Target, a DUF2007 domain-containing protein from a Nitrospirota bacterium (possibly just one domain): MSREDEQGQQWVVFRTVYDPTEAAMIKDLLESGGIDVIVRSSKVTPYPVNIGRMGEVKILIRSSDLEEARKIIPED

Starting nanobody, numbered sequentially along its chain: QVQLVESGGGLVQAGGSLRLSCAASGYTSSIVAMGWFRQAPGKEREGVAAMGRIIDATLYADSVKGRFTISRDKGKNTVYLQMDSLKPEDTATYYCAALASLPRGRTALQWGQGTQVTVSS

This is the structural model for those sequences.
């Protein structure tokens, strides 16, 4: 139980975009399908504070939701 | 690679109805979702309604829920926004947007040029 829960509850990057409006639309679509979503953004600073690329907006979902998310927003 | 053309805007009295259309052309097989946004002068652009292509998921802004309906033609790349019980606060430029899927898990958001909706009291 607990190990499957940990593996299924891990947050993974589903999409990376550079437009906050696009990110909001993706988030809203995923949530309308019952998927929990976290949106993380990088920003420019005089000091490095993030690992991601500058200007990126990462859309994270739980790993157990990957198949369902792909039905809502298919990949090519 | 995707072009969007809105139509159906205009001037209408409060309580009236309008139907907006958005025809997509170009590489439309990549479209995974379409929606409508609006922006009134001096305000931020806000989402109004959106619809997925594969899943029949629809969403609406709270301010339009029960009054606006998003739909699309089966087999066509045209999305509609039926706007009923219009209020002066619905006055805005309405933009069609399409979310296109690209290789390696990327996406792009494409915008139409907008159509004006003016609701008089």
């Amino acid at each position: 139980m607990s190990r499957e829960d940990e593996q299924g509850q891990q947050w993974v990057v589903f999409r990376t975009v550079y437009d906050p409006t696009e990110a909001a639309m993706i988030k809203d679509l995923l949530e309308s399908g019952g998927i929990d979503v976290i949106v993380r953004s990088s920003k420019v600073t005089p000091y490095p504070v993030n690992i991601g690329r500058m200007g990126e907006v990462k859309i994270l979902i739980r790993s157990s939701d990957l198949e369902e998310a792909r039905k809502i927003i298919p990949e090519d | 690679q995707v072009q969007l053309v809105e139509s159906g805007g205009g001037l209408v009295q409060a309580g009236g109805s309008l139907r907006l259309s958005c025809a997509a052309s170009g590489y439309t097989s990549s479209i995974v979702a379409m929606g409508w946004f609006r922006q009134a002068p001096g305000k931020e652009r806000e989402g109004v309604a959106a619809m997925g292509r594969i899943i029949d998921a629809t969403l609406y802004a709270d301010s339009v829920k029960g009054r606006f309906t998003i739909s699309r033609d089966k087999g066509k790349n045209t999305v509609y926004l039926q706007m009923d019980s219009l209020k002066p606060e619905d006055t805005a430029t309405y933009y069609c947007a399409a979310l296109a899927s690209l290789p390696r898990g990327r996406t792009a958001l494409q915008w139409g040029q907008g159509t004006q909706v003016t609701v008089s009291s």

The site centers on a target helix bearing Thr21, Glu22, Met25, Ile26, Asp28 and Leu29. It extends to Arg15 on a strand and to the stretch from Lys71 to Asp76, where another helix runs into a loop. The nanobody meets it with all three CDRs and its framework residues Phe37 and Trp111. Every structure and binding effect described here is computed, not measured.

The first step makes four swaps in the binder: Gly52 to Ser, Ile54 to Ala and Leu59 to Asn in CDR2, and Gly105 to Arg in CDR3. On the target, Gly52 grazes Leu29, Ile54 rests on Pro74, Leu59 lies against Asp28 and Leu29, and the Gly105 backbone hydrogen-bonds to Arg15. Computed binding goes up, making this the running best. Ser52 hydrogen-bonds to the target's Ile72 backbone, Ala54 keeps Pro74, Asn59 keeps Asp28, and Arg105 forms a salt bridge with Glu75. The binder's Ala50 also settles against Met25 and Leu29. The new polar contacts may help, but no single swap can be credited.

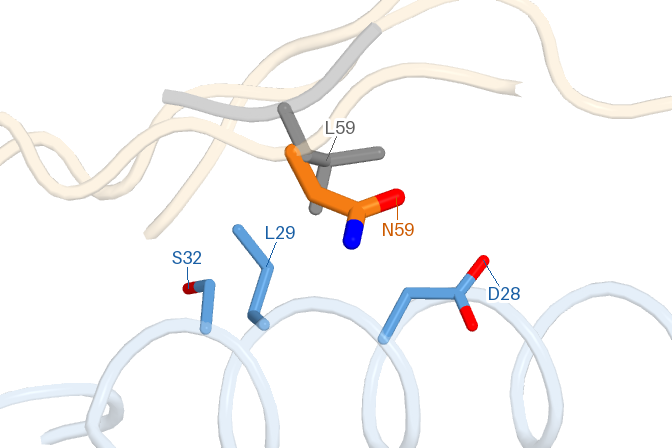
Binder Leu59 (gray, old) to Asn (orange, new), with target Asp28, Leu29 and Ser32 in blue. Throughout, dashed lines are the polar contacts of just the one model drawn; the text goes by what most predictions agree on, which may be fewer bonds.

Next comes Leu99 to His in CDR3, where the leucine nestles against the target's Glu22, Ile26 and Ile73. The design is far less likely to bind, by the model, which cannot place it reliably. A polar ring probably suits the two isoleucines poorly.

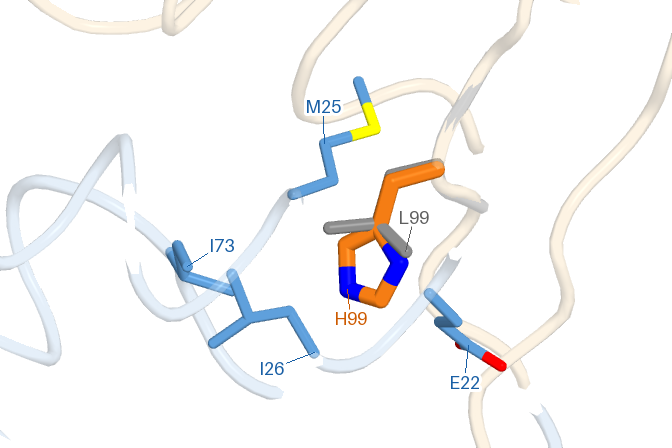
Leu99 to His, near target Glu22, Met25, Ile26 and Ile73.

Ser52 to Arg replaces the small residue that touches the target's Ile72 and bonds to its backbone. This is expected to hurt badly. No dependable binding arrangement emerges, perhaps because a long, charged side chain has no room there.

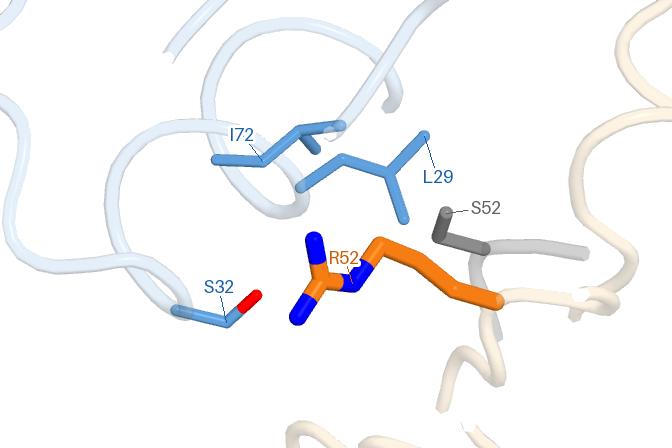
Ser52 to Arg, beside target Leu29, Ser32 and Ile72.

Asn59, which leans on the target's Asp28, is then swapped for Asp. The modelled interface deteriorates. The shape is nearly identical, but two negative charges now sit close together and likely repel. The binder's Ser52 also loses its hydrogen bond.

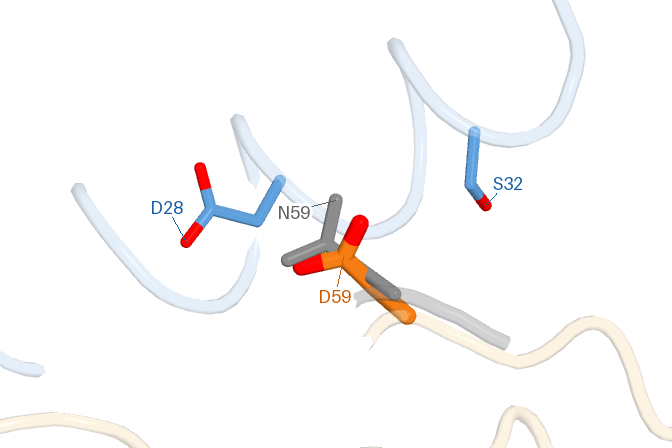
Asn59 to Asp, with target Asp28 and Ser32.

Leu99 to Glu puts an acid where leucine contacts the target's Glu22, Ile26 and Ile73. Computed binding drops sharply, leaving no trustworthy pose. A carboxylate would plausibly be unwelcome both against hydrophobic side chains and beside Glu22.

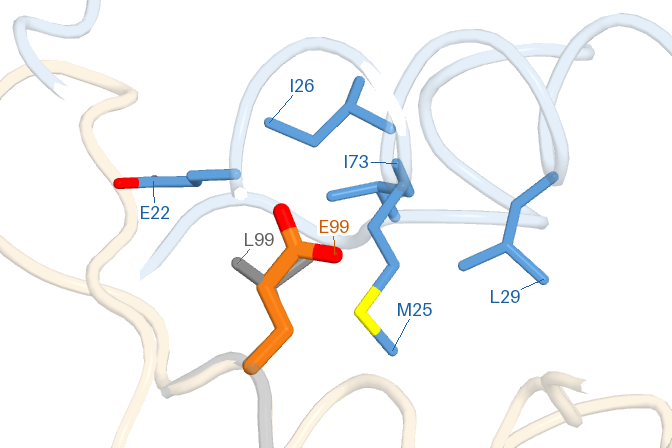
Leu99 to Glu, overlaid on the earlier design's pose, with target Glu22, Ile26 and Ile73.

Ser52 to Val exchanges the serine bonded to the target's Ile72 backbone for a branched hydrocarbon. The swap is predicted to impair binding. Valine still touches Ile72 but has no hydroxyl for the hydrogen bond, and the binder's Ala50 loses contact with Met25. Packing alone seems insufficient here.

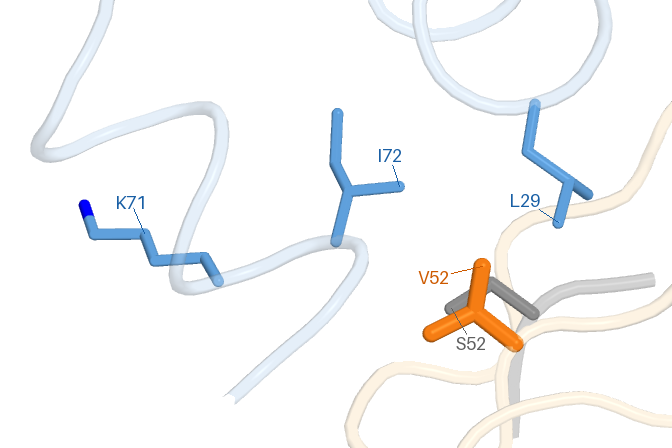
Ser52 to Val, near target Leu29, Lys71 and Ile72.

In CDR1, Ala33 to Thr enlarges a residue that only brushes the target's Met25 and Leu29. The result is much less likely to bind, by the model, and its placement is uncertain. Light contact need not mean spare room: the branched threonine may crowd the helix.

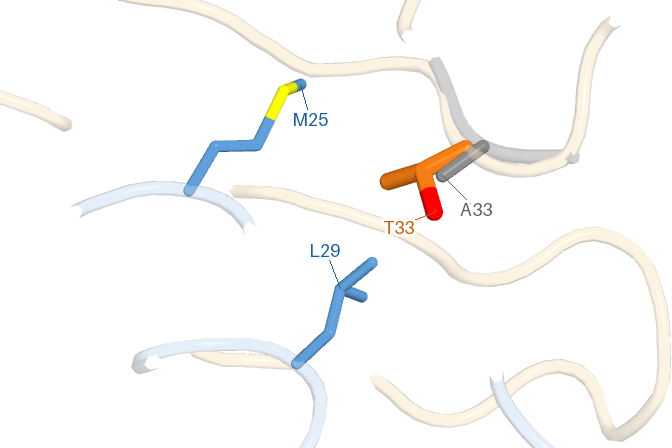
Ala33 to Thr, facing target Met25 and Leu29.

Arg104 to Pro alters a CDR3 residue that skims the target's Asp76. Computed binding is essentially unchanged, and the running best stays. Proline skims Asp76 too, suggesting that the arginine adds little. The binder's Ser52 and Ser101 lose hydrogen bonds to the target backbone, and the contacts do not explain why this costs so little.

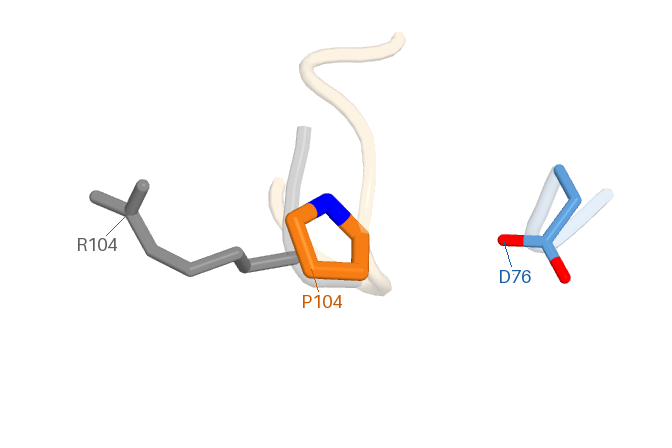
Arg104 to Pro, with target Asp76.

Ala57 to Leu lengthens a CDR2 side chain in faint contact with the target's Leu29 and Ser32. The modelled interface improves, and the swap joins the running best. Leucine reaches Ser32, Gly33 and Ile72, while the binder's Asn59 gains a hydrogen bond to Ser32. It appears to fill space that alanine leaves open.

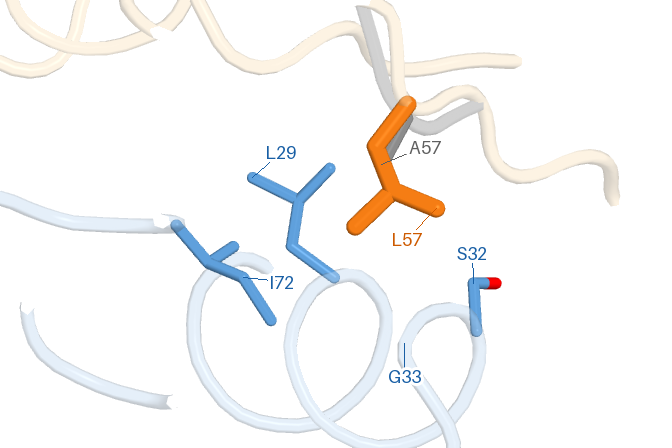
Ala57 to Leu, among target Leu29, Ser32, Gly33 and Ile72.

The next step combines Ala33 to Lys, Ile55 to Glu, Leu57 to Ile and Leu99 to Ser. On the target, Ala33 brushes Met25 and Leu29, Ile55 rests on Ile72, Leu57 covers Ser32, Gly33 and Ile72, and Leu99 meets Glu22, Ile26 and Ile73. Computed binding goes down, and the nanobody docks differently. Lys33 forms a salt bridge with Asp28 and Ser99 bonds to the Met25 backbone, but Glu55 and Ile57 find no lasting partner. The new polar contacts apparently fail to repay the lost packing.

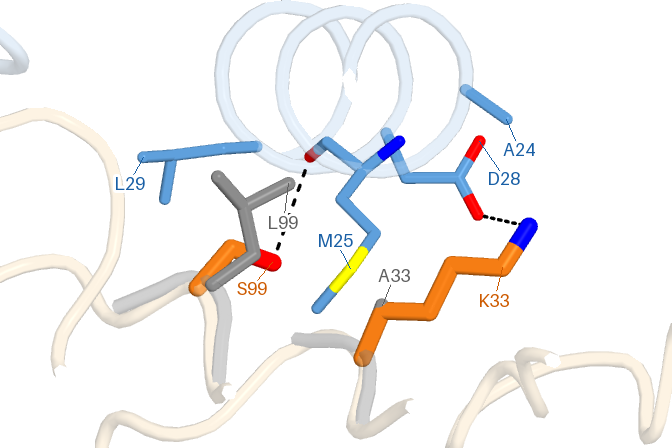
Leu99 to Ser and Ala33 to Lys, with the old binder overlaid on the new pose, near target Met25, Asp28 and Leu29.

Leu99 to Phe keeps a hydrophobic residue at the position facing the target's Glu22, Ile26 and Ile73. It is predicted to impair binding severely, with no convincing pose. Taken with His and Glu, this suggests that the spot needs leucine's size and shape as well as its nonpolar character.

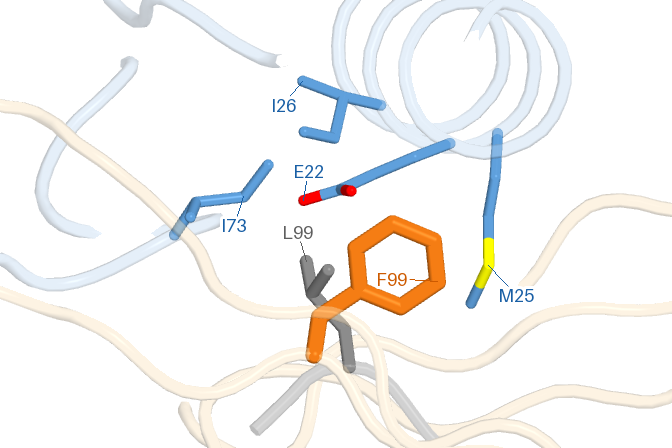
Leu99 to Phe, near target Glu22, Met25, Ile26 and Ile73.

Ala108 to Gly trims a CDR3 residue that hardly contacts the target's Glu22. This is expected to make little difference, and it is not carried forward. Glycine hydrogen-bonds to Glu22 through its backbone, so the methyl group seems dispensable.

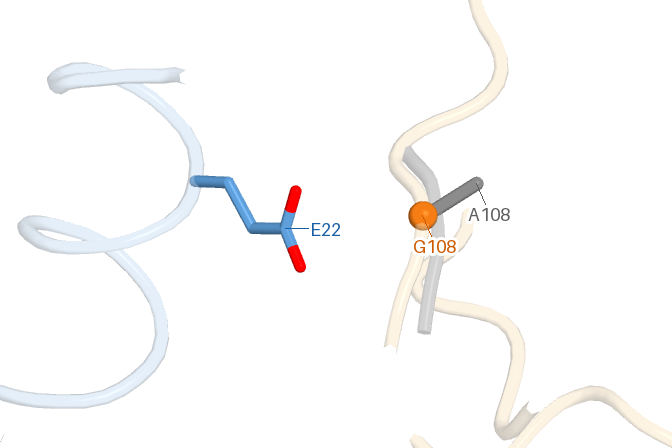
Ala108 to Gly, beside target Glu22.

Another step brings together Ile55 to Arg, Leu57 to Gly, Asn59 to Leu and Arg104 to Gly. Beforehand, Ile55 touches the target's Ile72, Leu57 spans Ser32, Gly33 and Ile72, Asn59 hydrogen-bonds to Ser32 and the Asp28 backbone, and Arg104 has no regular partner. The modelled interface deteriorates greatly. Arg55 gains a salt bridge with the target's Glu68, but neither glycine holds a contact, Leu59 packs without hydrogen bonding, and the binder's Ala50 leaves Met25 and Leu29. CDR2 probably loses much of its grip on the helix, though the blame cannot be divided.

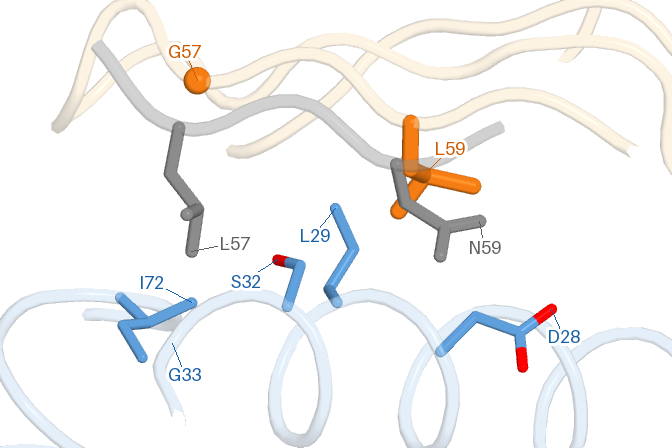
Asn59 to Leu and Leu57 to Gly, with target Asp28, Leu29, Ser32, Gly33 and Ile72.

Asn59 to Arg places a positive charge where asparagine bonds to the target's Ser32 and Asp28 backbone. The swap is expected to hurt. Arginine forms a salt bridge with Asp28 but gives up asparagine's hydrogen bonds. An exposed ion pair may be worth less than a short amide that fits.

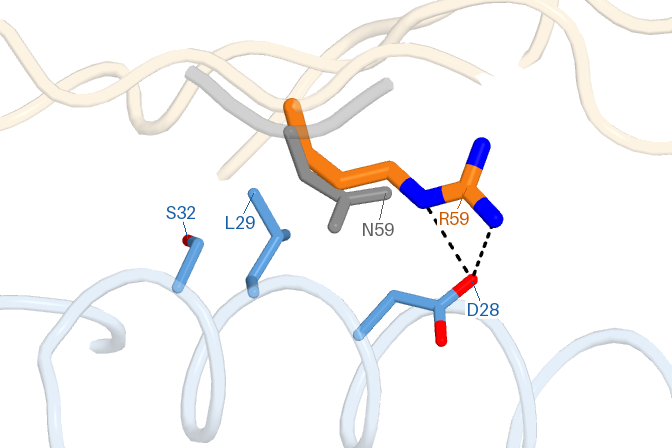
Asn59 to Arg, near target Asp28, Leu29 and Ser32.

Ala50 to Arg, Ile55 to Asn and Thr58 to Ala in CDR2 then arrive with Ser101 to Tyr in CDR3. Ala50 sits on the target's Met25 and Leu29 and Ile55 on Ile72, while Thr58 and Ser101 just graze Ser32 and Asp76, respectively. Computed binding falls. Arg50 pairs with Asp28, and Tyr101 lies along Pro74 to Asp76, hydrogen-bonding to Arg15 and the Pro74 backbone. However, Asn55 scarcely reaches Ile72, and the binder's Leu57 loses Gly33 while its Asn59 loses the bond to Ser32. These CDR2 losses may outweigh the gains, and tyrosine's own effect is unknown.

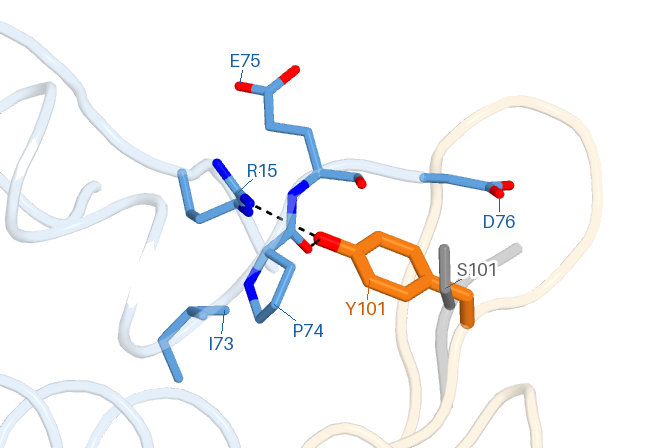
Ser101 to Tyr, with target Arg15, Pro74, Glu75 and Asp76.

Arg53 to Leu changes a CDR2 residue with no persistent target contact. It is predicted to improve binding and becomes the running best. Leucine makes no persistent contact either, yet CDR3 gains some: Ser101 bonds to the target's Pro74 backbone, Arg105 pairs backbone to backbone with Thr16, and Thr107 rests on Arg15. The effect looks indirect, and the contacts do not reveal its cause.

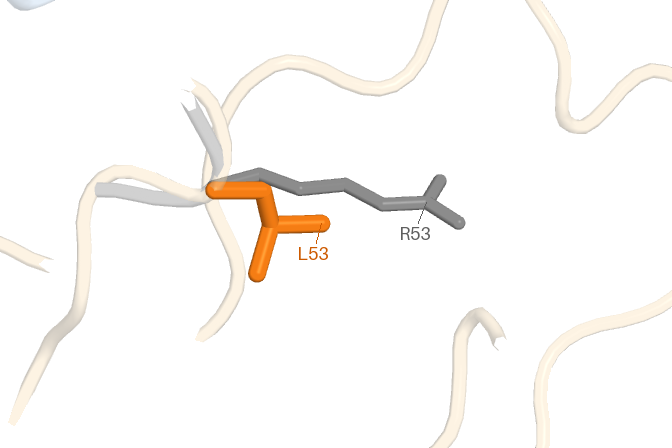
Arg53 to Leu, with no target residue near enough to draw.

This design is the best overall, with a confidently modelled interface, and it is far more likely to bind than the start, by the model. It carries Ser52, Leu53, Ala54, Leu57, Asn59 and Arg105.

Final nanobody: QVQLVESGGGLVQAGGSLRLSCAASGYTSSIVAMGWFRQAPGKEREGVAAMSLAIDLTNYADSVKGRFTISRDKGKNTVYLQMDSLKPEDTATYYCAALASLPRRRTALQWGQGTQVTVSS

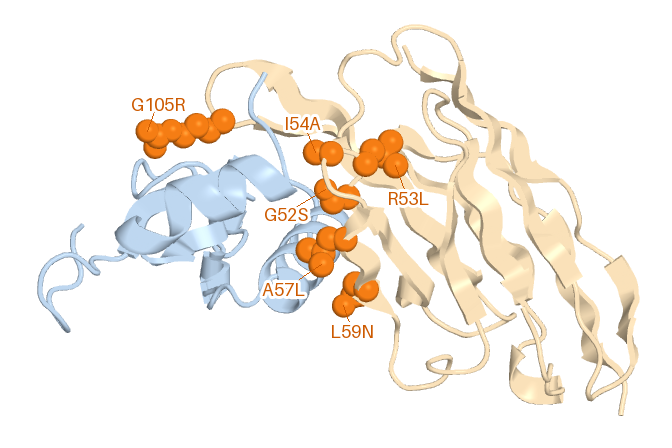
The final complex, with the target pale blue, the binder pale orange and the changed side chains as orange spheres.

For this target, the predictions favor close nonpolar packing edged with short hydrogen-bonding side chains. The binder's Leu99 should lie against the target's Ile26 and Ile73, its Ile55 and Leu57 around Ile72, and its Ala50 on Met25 and Leu29. Binder position 52 favors serine, which bonds to the Ile72 backbone, and position 59 favors asparagine, which bonds to Ser32 and the Asp28 backbone. Framework Phe37 and Trp111 cover the target's Thr21, and CDR3 residues 107 to 109 hold Glu22, although only position 108 among these is varied.

Binder positions 104 and 108 tolerate the swaps tried, and position 53 favors leucine over arginine despite lying off the interface. The predictions argue against replacing Leu99, adding bulk at 33 or 52, or placing an acid beside the target's Asp28. They also discourage trading fitted contacts for salt bridges, since every design that gains one to Asp28 has lower computed binding.